Designing a minibinder against an FHA domain-containing protein

A helical tryptophan, accompanied by valine and leucine side chains from a strand, was the most distinctive residue of the site examined here. The target was an FHA domain-containing protein from a candidate division KSB1 bacterium, possibly represented by a single domain.

Target sequence: MELLLTLKAKLYDGSILTMHAEDTPLTFKTATGKSKIALRNVVSMKNVSHVVTLRENLWANRFEIEIINGGKLIGVPKSPRAIHLCNNGAFYTRGGLQLWEIDWLEVERSHPKNFANC

Starting 65-residue minibinder: MSDREMFKKIVKKEVKKMGIKSGTLSPKEAASLKKASFKEIEDEKLRERLDEIFLDVVYEVLTQQ

Predicted starting complex, target first:
């Protein structure tokens, strides 16, 4: 059964967006090391820093991440820099949602009977 | 001139206008800089490519002054 991921995201420009996303594997640096979390296992992410770090290889918004059945952790994203969005031409012109732009996001999972290609 | 170098010149101009110094940016400052830097860029594919490198270009501008 195909899984559809729907994001509701608030961005730092004040906008709230609802969009479909690819199941992007995200890597975070946490207190215990690197954690790789598939987007489909994310319930929510909330930016808990208040700075955009400009250091090379550090996109330093520290996120509190709520995971399905795994509790919460705090980490700095390491890769990728963006969540890939579904571009079916009817939804969005954006190729991805940059992690630095996210104030918070929530992830919903569904199994649509007429699944759009993602 | 490459799209990256053209964009770097735009970002440099906007950084100066906004009075941004070297260091960290708040997320709201970064969002404002992005809006200003992309104001004249209307090509969707170009905007998408530049969005991917935006913070790298900002870093170059702020560290190479």
């Amino acid at each position: 059964m195909e899984l559809l991921l729907t994001l509701k995201a608030k961005l730092y420009d004040g906008s709230i967006l609802t969009m479909h996303a690819e199941d992007t594997p995200l890597t975070f640096k946490t207190a215990t090391g690197k954690s790789k979390i598939a987007l489909r296992n994310v319930v929510s992410m909330k930016n808990v820093s208040h700075v955009v770090t400009l250091r090379e290889n550090l996109w330093a918004n520290r996120f509190e991440i709520e995971i399905i059945n795994g509790g919460k952790l705090i980490g700095v994203p390491k890769s990728p820099r963006a969540i890939h969005l579904c571009n079916n031409g009817a939804f969005y012109t954006r190729g991805g949602l940059q992690l630095w732009e996210i104030d918070w996001l929530e992830v919903e999972r569904s199994h649509p009977k007429n699944f759009a290609n993602c | 001139m490459s799209d990256r170098e053209m964009f770097k010149k735009i970002v440099k101009k906007e950084v100066k206008k906004m009075g941004i110094k070297s260091g960290t940016l708040s997320p709201k400052e970064a969002a404002s800089l992005k809006k200003a830097s992309f104001k004249e860029i209307e090509d969707e594919k170009l905007r998408e490519r530049l969005d991917e490198i935006f913070l790298d270009v900002v870093y170059e501008v702020l560290t190479q002054q």

All structures and binding outcomes described here came from computation, and none was measured. Each step introduced mutations into the running best binder, which initially was the starting design.

1. Binder Gly23, a loop residue grazing target Leu54, was changed to Glu, and Phe54, which rested on target Trp100, to Ile. The pair was predicted to impair binding and was dropped. No reliable pose emerged. Losing an aromatic partner for the tryptophan may have mattered, but the two effects were not separated.

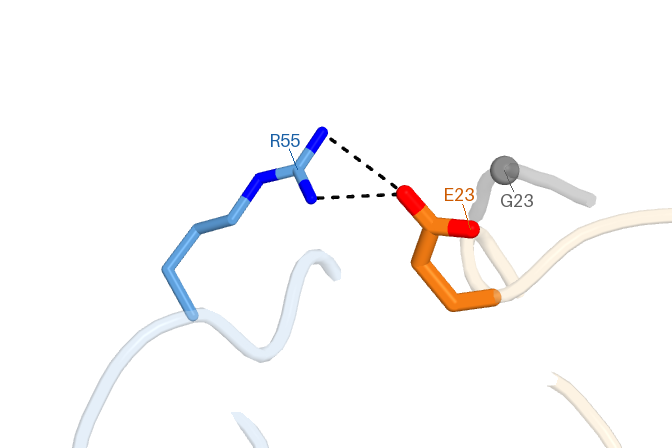
Binder Gly23 to Glu near target Arg55, with the old residue gray, the new one orange and the target blue. These views use one predicted model apiece and draw its polar contacts as dashes; the description keeps to bonds found in a majority of the models.

2. Binder Leu55, in the third helix, lay against target Val52, Trp59 and Trp100 and was mutated to Gly. This was predicted to impair binding severely, and the binder could not be placed with confidence. Glycine probably emptied a hydrophobic contact and may also have loosened the helix.

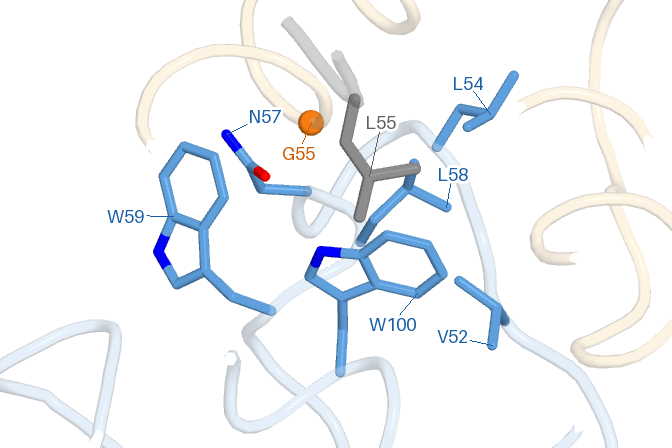
Binder Leu55 to Gly, with target Val52, Leu54, Trp59 and Trp100.

3. Binder Leu55 to Tyr put an aromatic residue at the same position, facing target Val52, Trp59 and Trp100. It too was predicted to impair binding greatly, leaving the pose uncertain. Taken with the glycine result, this suggested a space suited to a medium-sized nonpolar side chain.

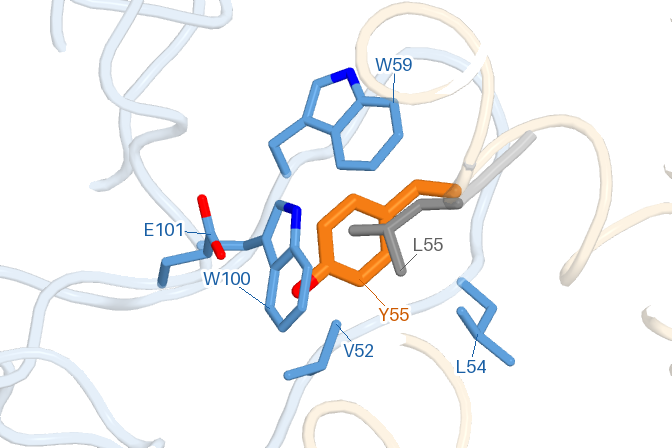
Binder Leu55 to Tyr, overlaid on the earlier pose beside target Val52, Trp59 and Trp100.

4. Binder Pro27 to Asp was combined with Glu52 to His. The proline, in the second helix, had contacted target Tyr12, Val51 and Val52, whereas the glutamate only brushed target Arg81. The combination was predicted to impair binding strongly and gave no dependable pose. A carboxylate beside the valines would plausibly be costly, although neither mutation was tested alone.

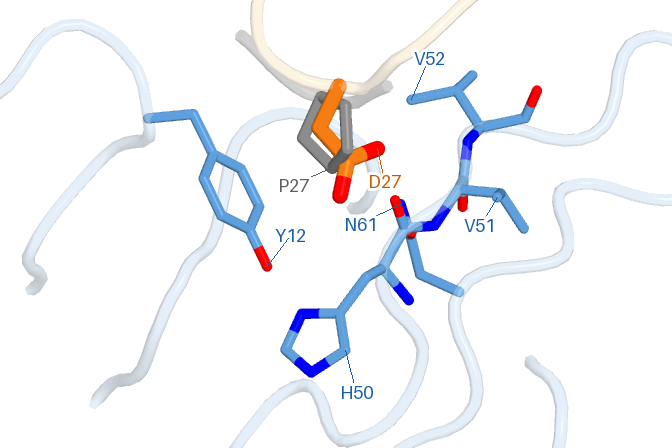
Binder Pro27 to Asp, overlaid on the earlier pose beside target Tyr12, His50, Val51 and Val52.

5. The binder received Pro27 to Met, Lys34 to Met and Glu48 to Ala. Pro27 had met target Tyr12, Val51 and Val52; Lys34 had leaned on target Trp100 and formed a salt bridge with Glu101; Glu48 had skimmed target Thr93 and Arg94. Together the mutations were predicted to impair binding severely. The new contacts were unresolved, but crowding at position 27 or loss of the charge pair could have contributed.

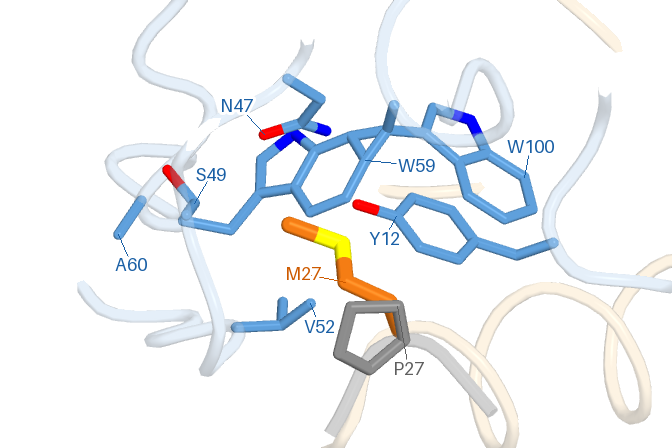
Binder Pro27 to Met, with target Tyr12, Val52, Trp59 and Trp100.

6. In the binder's third helix, Asp51 became Thr and Asp56 became Tyr. The former had sat near the like charge of target Glu101, and the latter had formed a salt bridge with target Arg81. Predicted binding was essentially unchanged, so the starting design remained the running best. Thr51 contacted target Gln98, and Tyr56 hydrogen-bonded to target Arg81. Relief of repulsion may have offset the lost salt bridge, or neither mattered much.

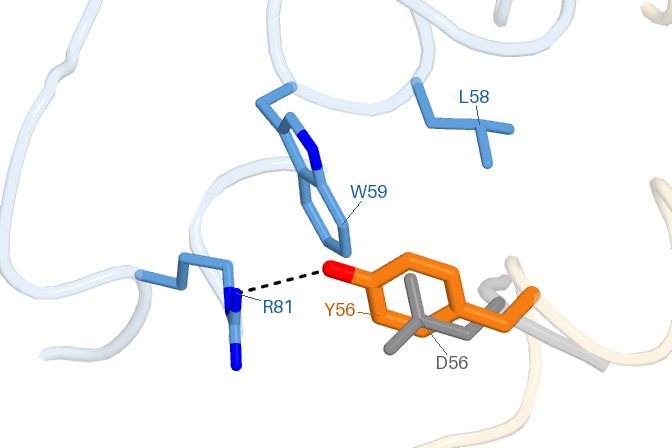
Binder Asp56 to Tyr, with target Leu58, Trp59 and Arg81.

7. Binder Ala30, which touched target Trp100 from the second helix, was mutated to Val. This small addition was predicted to impair binding greatly, and no trustworthy pose resulted. Valine branches close to the backbone, which probably suited neither the helix nor the space beside the indole ring.

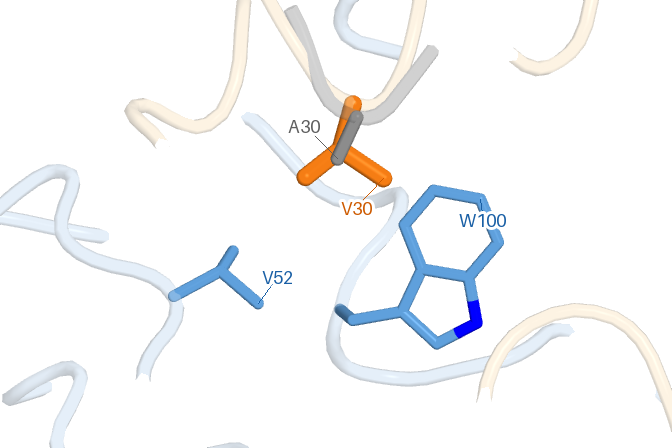
Binder Ala30 to Val, with target Val52 and Trp100.

8. Binder Ala30 to Met replaced the same methyl group on target Trp100 with a long, unbranched chain. It was predicted to impair binding, though less than valine had. Placement was again uncertain, but flexibility may have let methionine partly escape a space best suited to alanine.

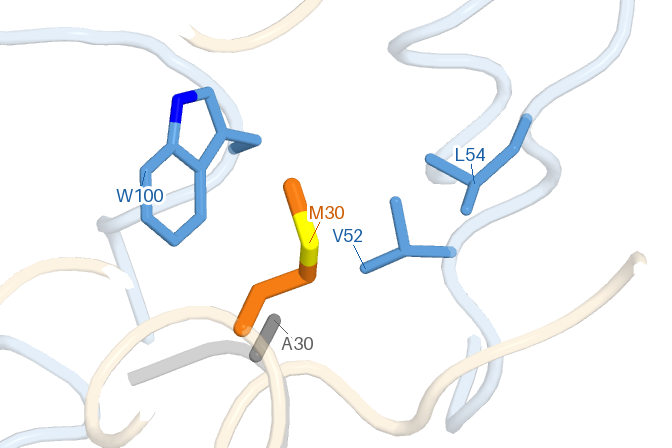
Binder Ala30 to Met, with target Val52, Leu54 and Trp100.

9. Binder Ala30 to Leu came with Asp51 to Glu and Glu52 to Met, at positions adjoining target Trp100, Glu101 and Arg81, respectively. The set was predicted to impair binding and yielded no reliable pose. This agreed with limited room at position 30, without isolating that cause.

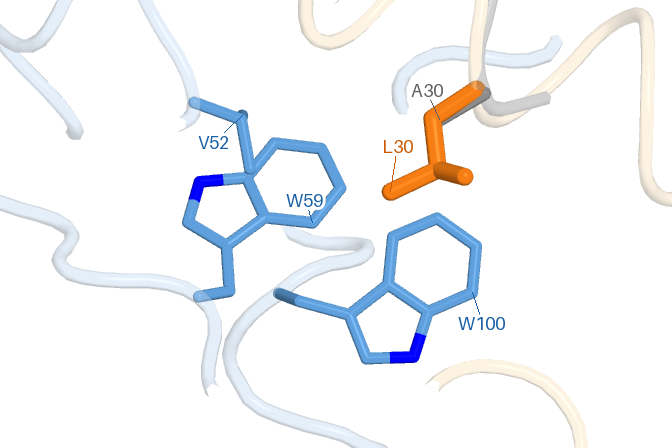
Binder Ala30 to Leu, with target Val52, Trp59 and Trp100.

10. Binder Ala31, resting on target Tyr12, became Ser, while Leu55, against target Val52, Trp59 and Trp100, became Gly. These mutations were predicted to impair binding severely, with the pose undetermined. The glycine alone had done comparable harm in step 2, so little could be inferred about serine.

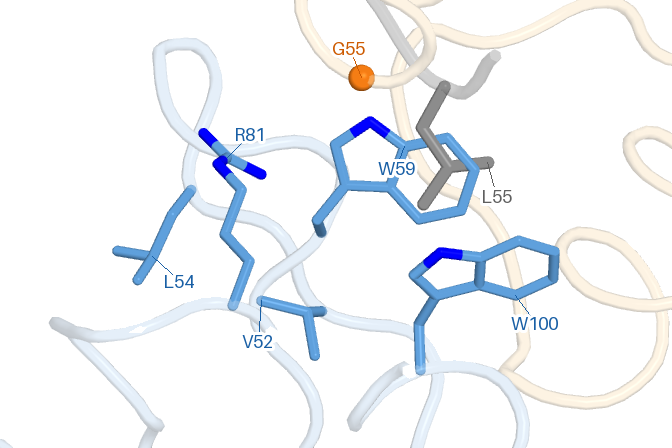
Binder Leu55 to Gly, with target Val52, Trp59, Arg81 and Trp100.

11. Binder Gly23, in marginal contact with target Leu54, was mutated to Leu. The mutation was predicted to improve binding, and this variant became the running best. Leu23 packed against target Leu54 and shared a main-chain hydrogen bond with it, while binder Leu55 also gained contact with that residue. The added side chain probably helped extend the strand pairing already present between binder Leu25 and target Val52.

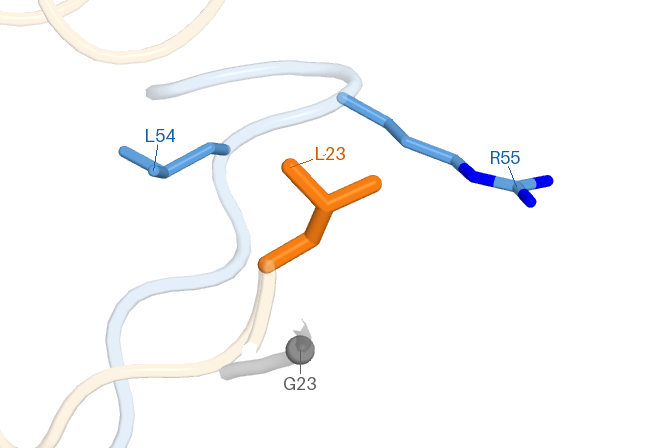
Binder Gly23 to Leu, with target Leu54 and Arg55.

12. Binder Leu25 to Lys, Ala31 to Trp and Leu55 to Gln were introduced together. Leu25 had paired with the backbone of target Val52 and touched Leu54; Ala31 had met target Tyr12 and Asp13; Leu55 had contacted target Leu54 and Trp100. The mutations were predicted to impair binding strongly, and no credible pose was found. Polar replacements for two interface leucines were a likely cause, though the bulky tryptophan could also have interfered.

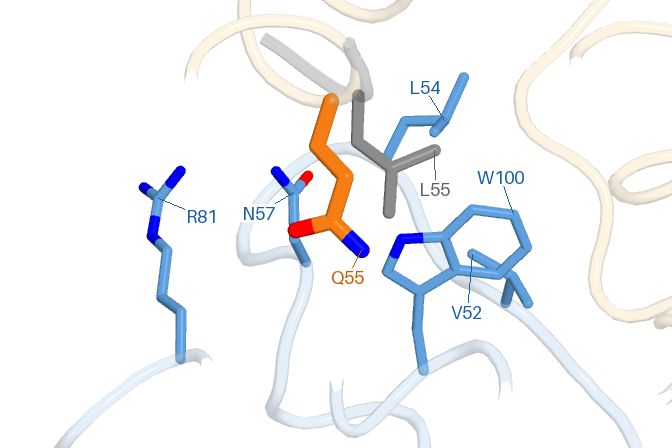
Binder Leu55 to Gln, overlaid on the earlier pose beside target Val52, Leu54 and Trp100.

13. The binder next received Leu25 to Phe, Asp51 to Asn and Leu55 to Tyr. Both leucines had touched target Leu54, and Asp51, still near target Glu101, had formed a salt bridge with target Arg94. This combination was predicted to impair binding greatly, and its contacts could not be assigned. Given step 3, the tyrosine may have been enough to explain the loss.

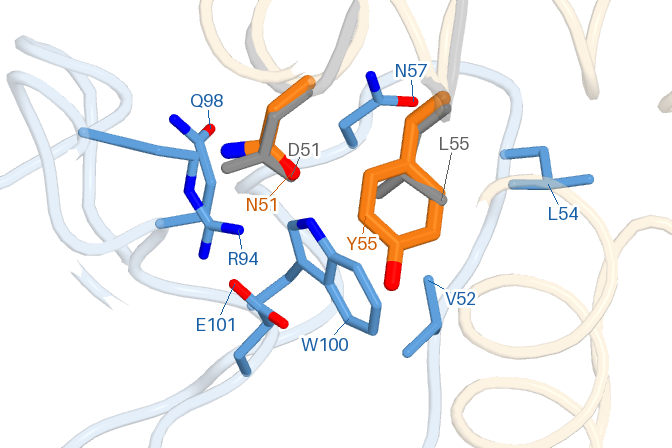
Binder Leu55 to Tyr and Asp51 to Asn, overlaid on the earlier pose beside target Leu54, Arg94, Trp100 and Glu101.

14. Binder Lys21 to Thr, Pro27 to Ser and Phe38 to Leu were combined. Only the proline had made steady contacts, with target Tyr12, His50, Val51 and Val52. The mutations were predicted to improve binding greatly, and all three were carried forward. Ser27 lay against target Tyr12 and His50, made a main-chain hydrogen bond with His50, and formed further hydrogen bonds to the backbone of His50 and Val51. Binder Lys34 stopped packing against target Glu101. A small hydroxyl-bearing residue plausibly satisfied this backbone as Asp and Met could not, although the accompanying mutations may have contributed.

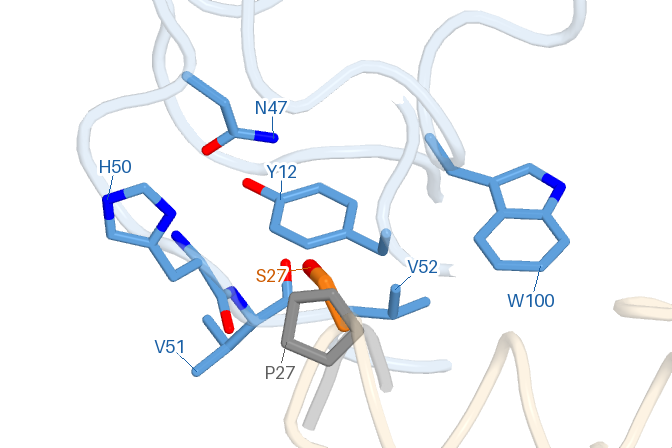
Binder Pro27 to Ser, with target Tyr12, His50, Val51 and Val52.

15. Binder Ala31 to Leu was joined by Glu44 to Gly and Arg47 to Leu. Ala31 had rested on target Tyr12 and Asp13, Glu44 had grazed target Thr93, and Arg47 had no lasting partner. The set was predicted to impair binding severely and was discarded. The binder shifted, with Leu31 now against target Trp100 and Glu101, and neither Gly44 nor Leu47 in steady contact. Binder Thr24 lost target Val51, and Ser27 lost its packing and main-chain pairing with target His50. Extra bulk at position 31 may have forced the movement, though glycine could also have weakened the third helix.

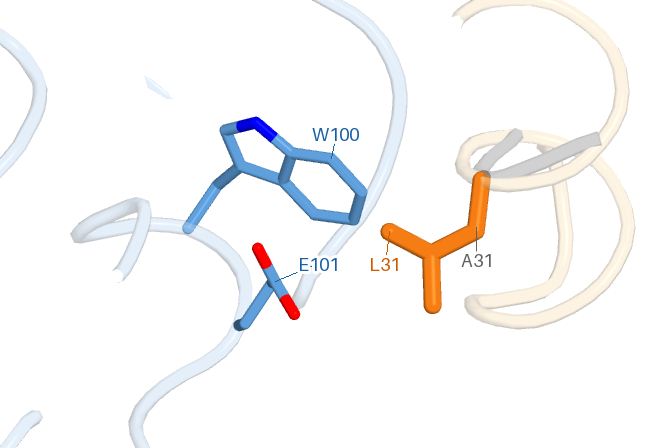
Binder Ala31 to Leu, with the old binder overlaid on the new pose beside target Trp100 and Glu101.

16. Binder Ser26, a strand residue brushing target His50 and Val51, became Leu, and Glu44, just reaching target Thr93, became Asp. The pair was predicted to improve binding and was retained. Leu26 touched the same residues only lightly, Asp44 had no steady partner, and binder Leu55 lost contact with target Val52. These contacts did not explain the gain.

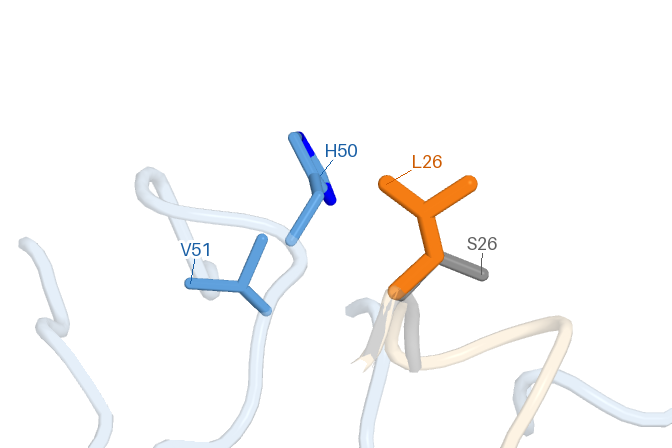
Binder Ser26 to Leu, with target His50 and Val51.

The best design overall came from step 16. It carried Lys21 to Thr, Gly23 to Leu, Ser26 to Leu, Pro27 to Ser, Phe38 to Leu and Glu44 to Asp, which together were predicted to improve binding greatly over the start, with a confidently modelled interface.

Final sequence: MSDREMFKKIVKKEVKKMGITSLTLLSKEAASLKKASLKEIEDDKLRERLDEIFLDVVYEVLTQQ

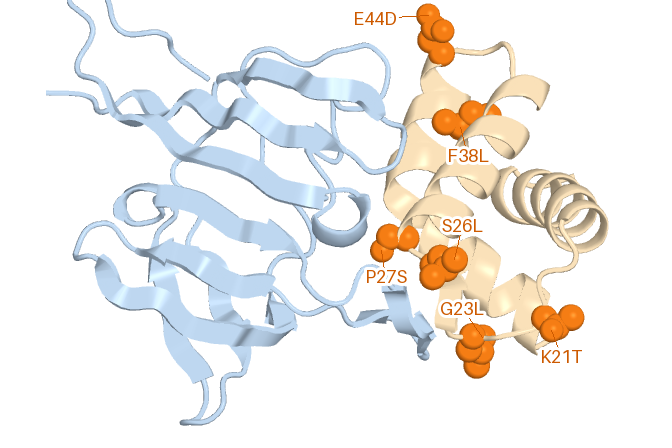
The final complex, with the target pale blue, the binder pale orange and side chains differing from the start as orange spheres.

The predictions favored a binder that paired its backbone with target Leu54, Val52 and His50 through positions 23, 25 and 27, using leucines at the first two and a small hydrogen-bonding serine at the third. Around target Trp100, they favored alanine at binder position 30 and leucine at 55, the preferences best supported by single mutations. Binder Phe54 and Lys34 completed that enclosure, with the lysine also pairing with target Glu101, while binder Val58 and Tyr59 covered target Leu54. The clearest changes to avoid were enlarging binder Ala30 and replacing Leu55 with glycine or tyrosine. Combined mutations argued more tentatively against bulk at binder positions 27 and 31, and against charge at 23, 25 and 27.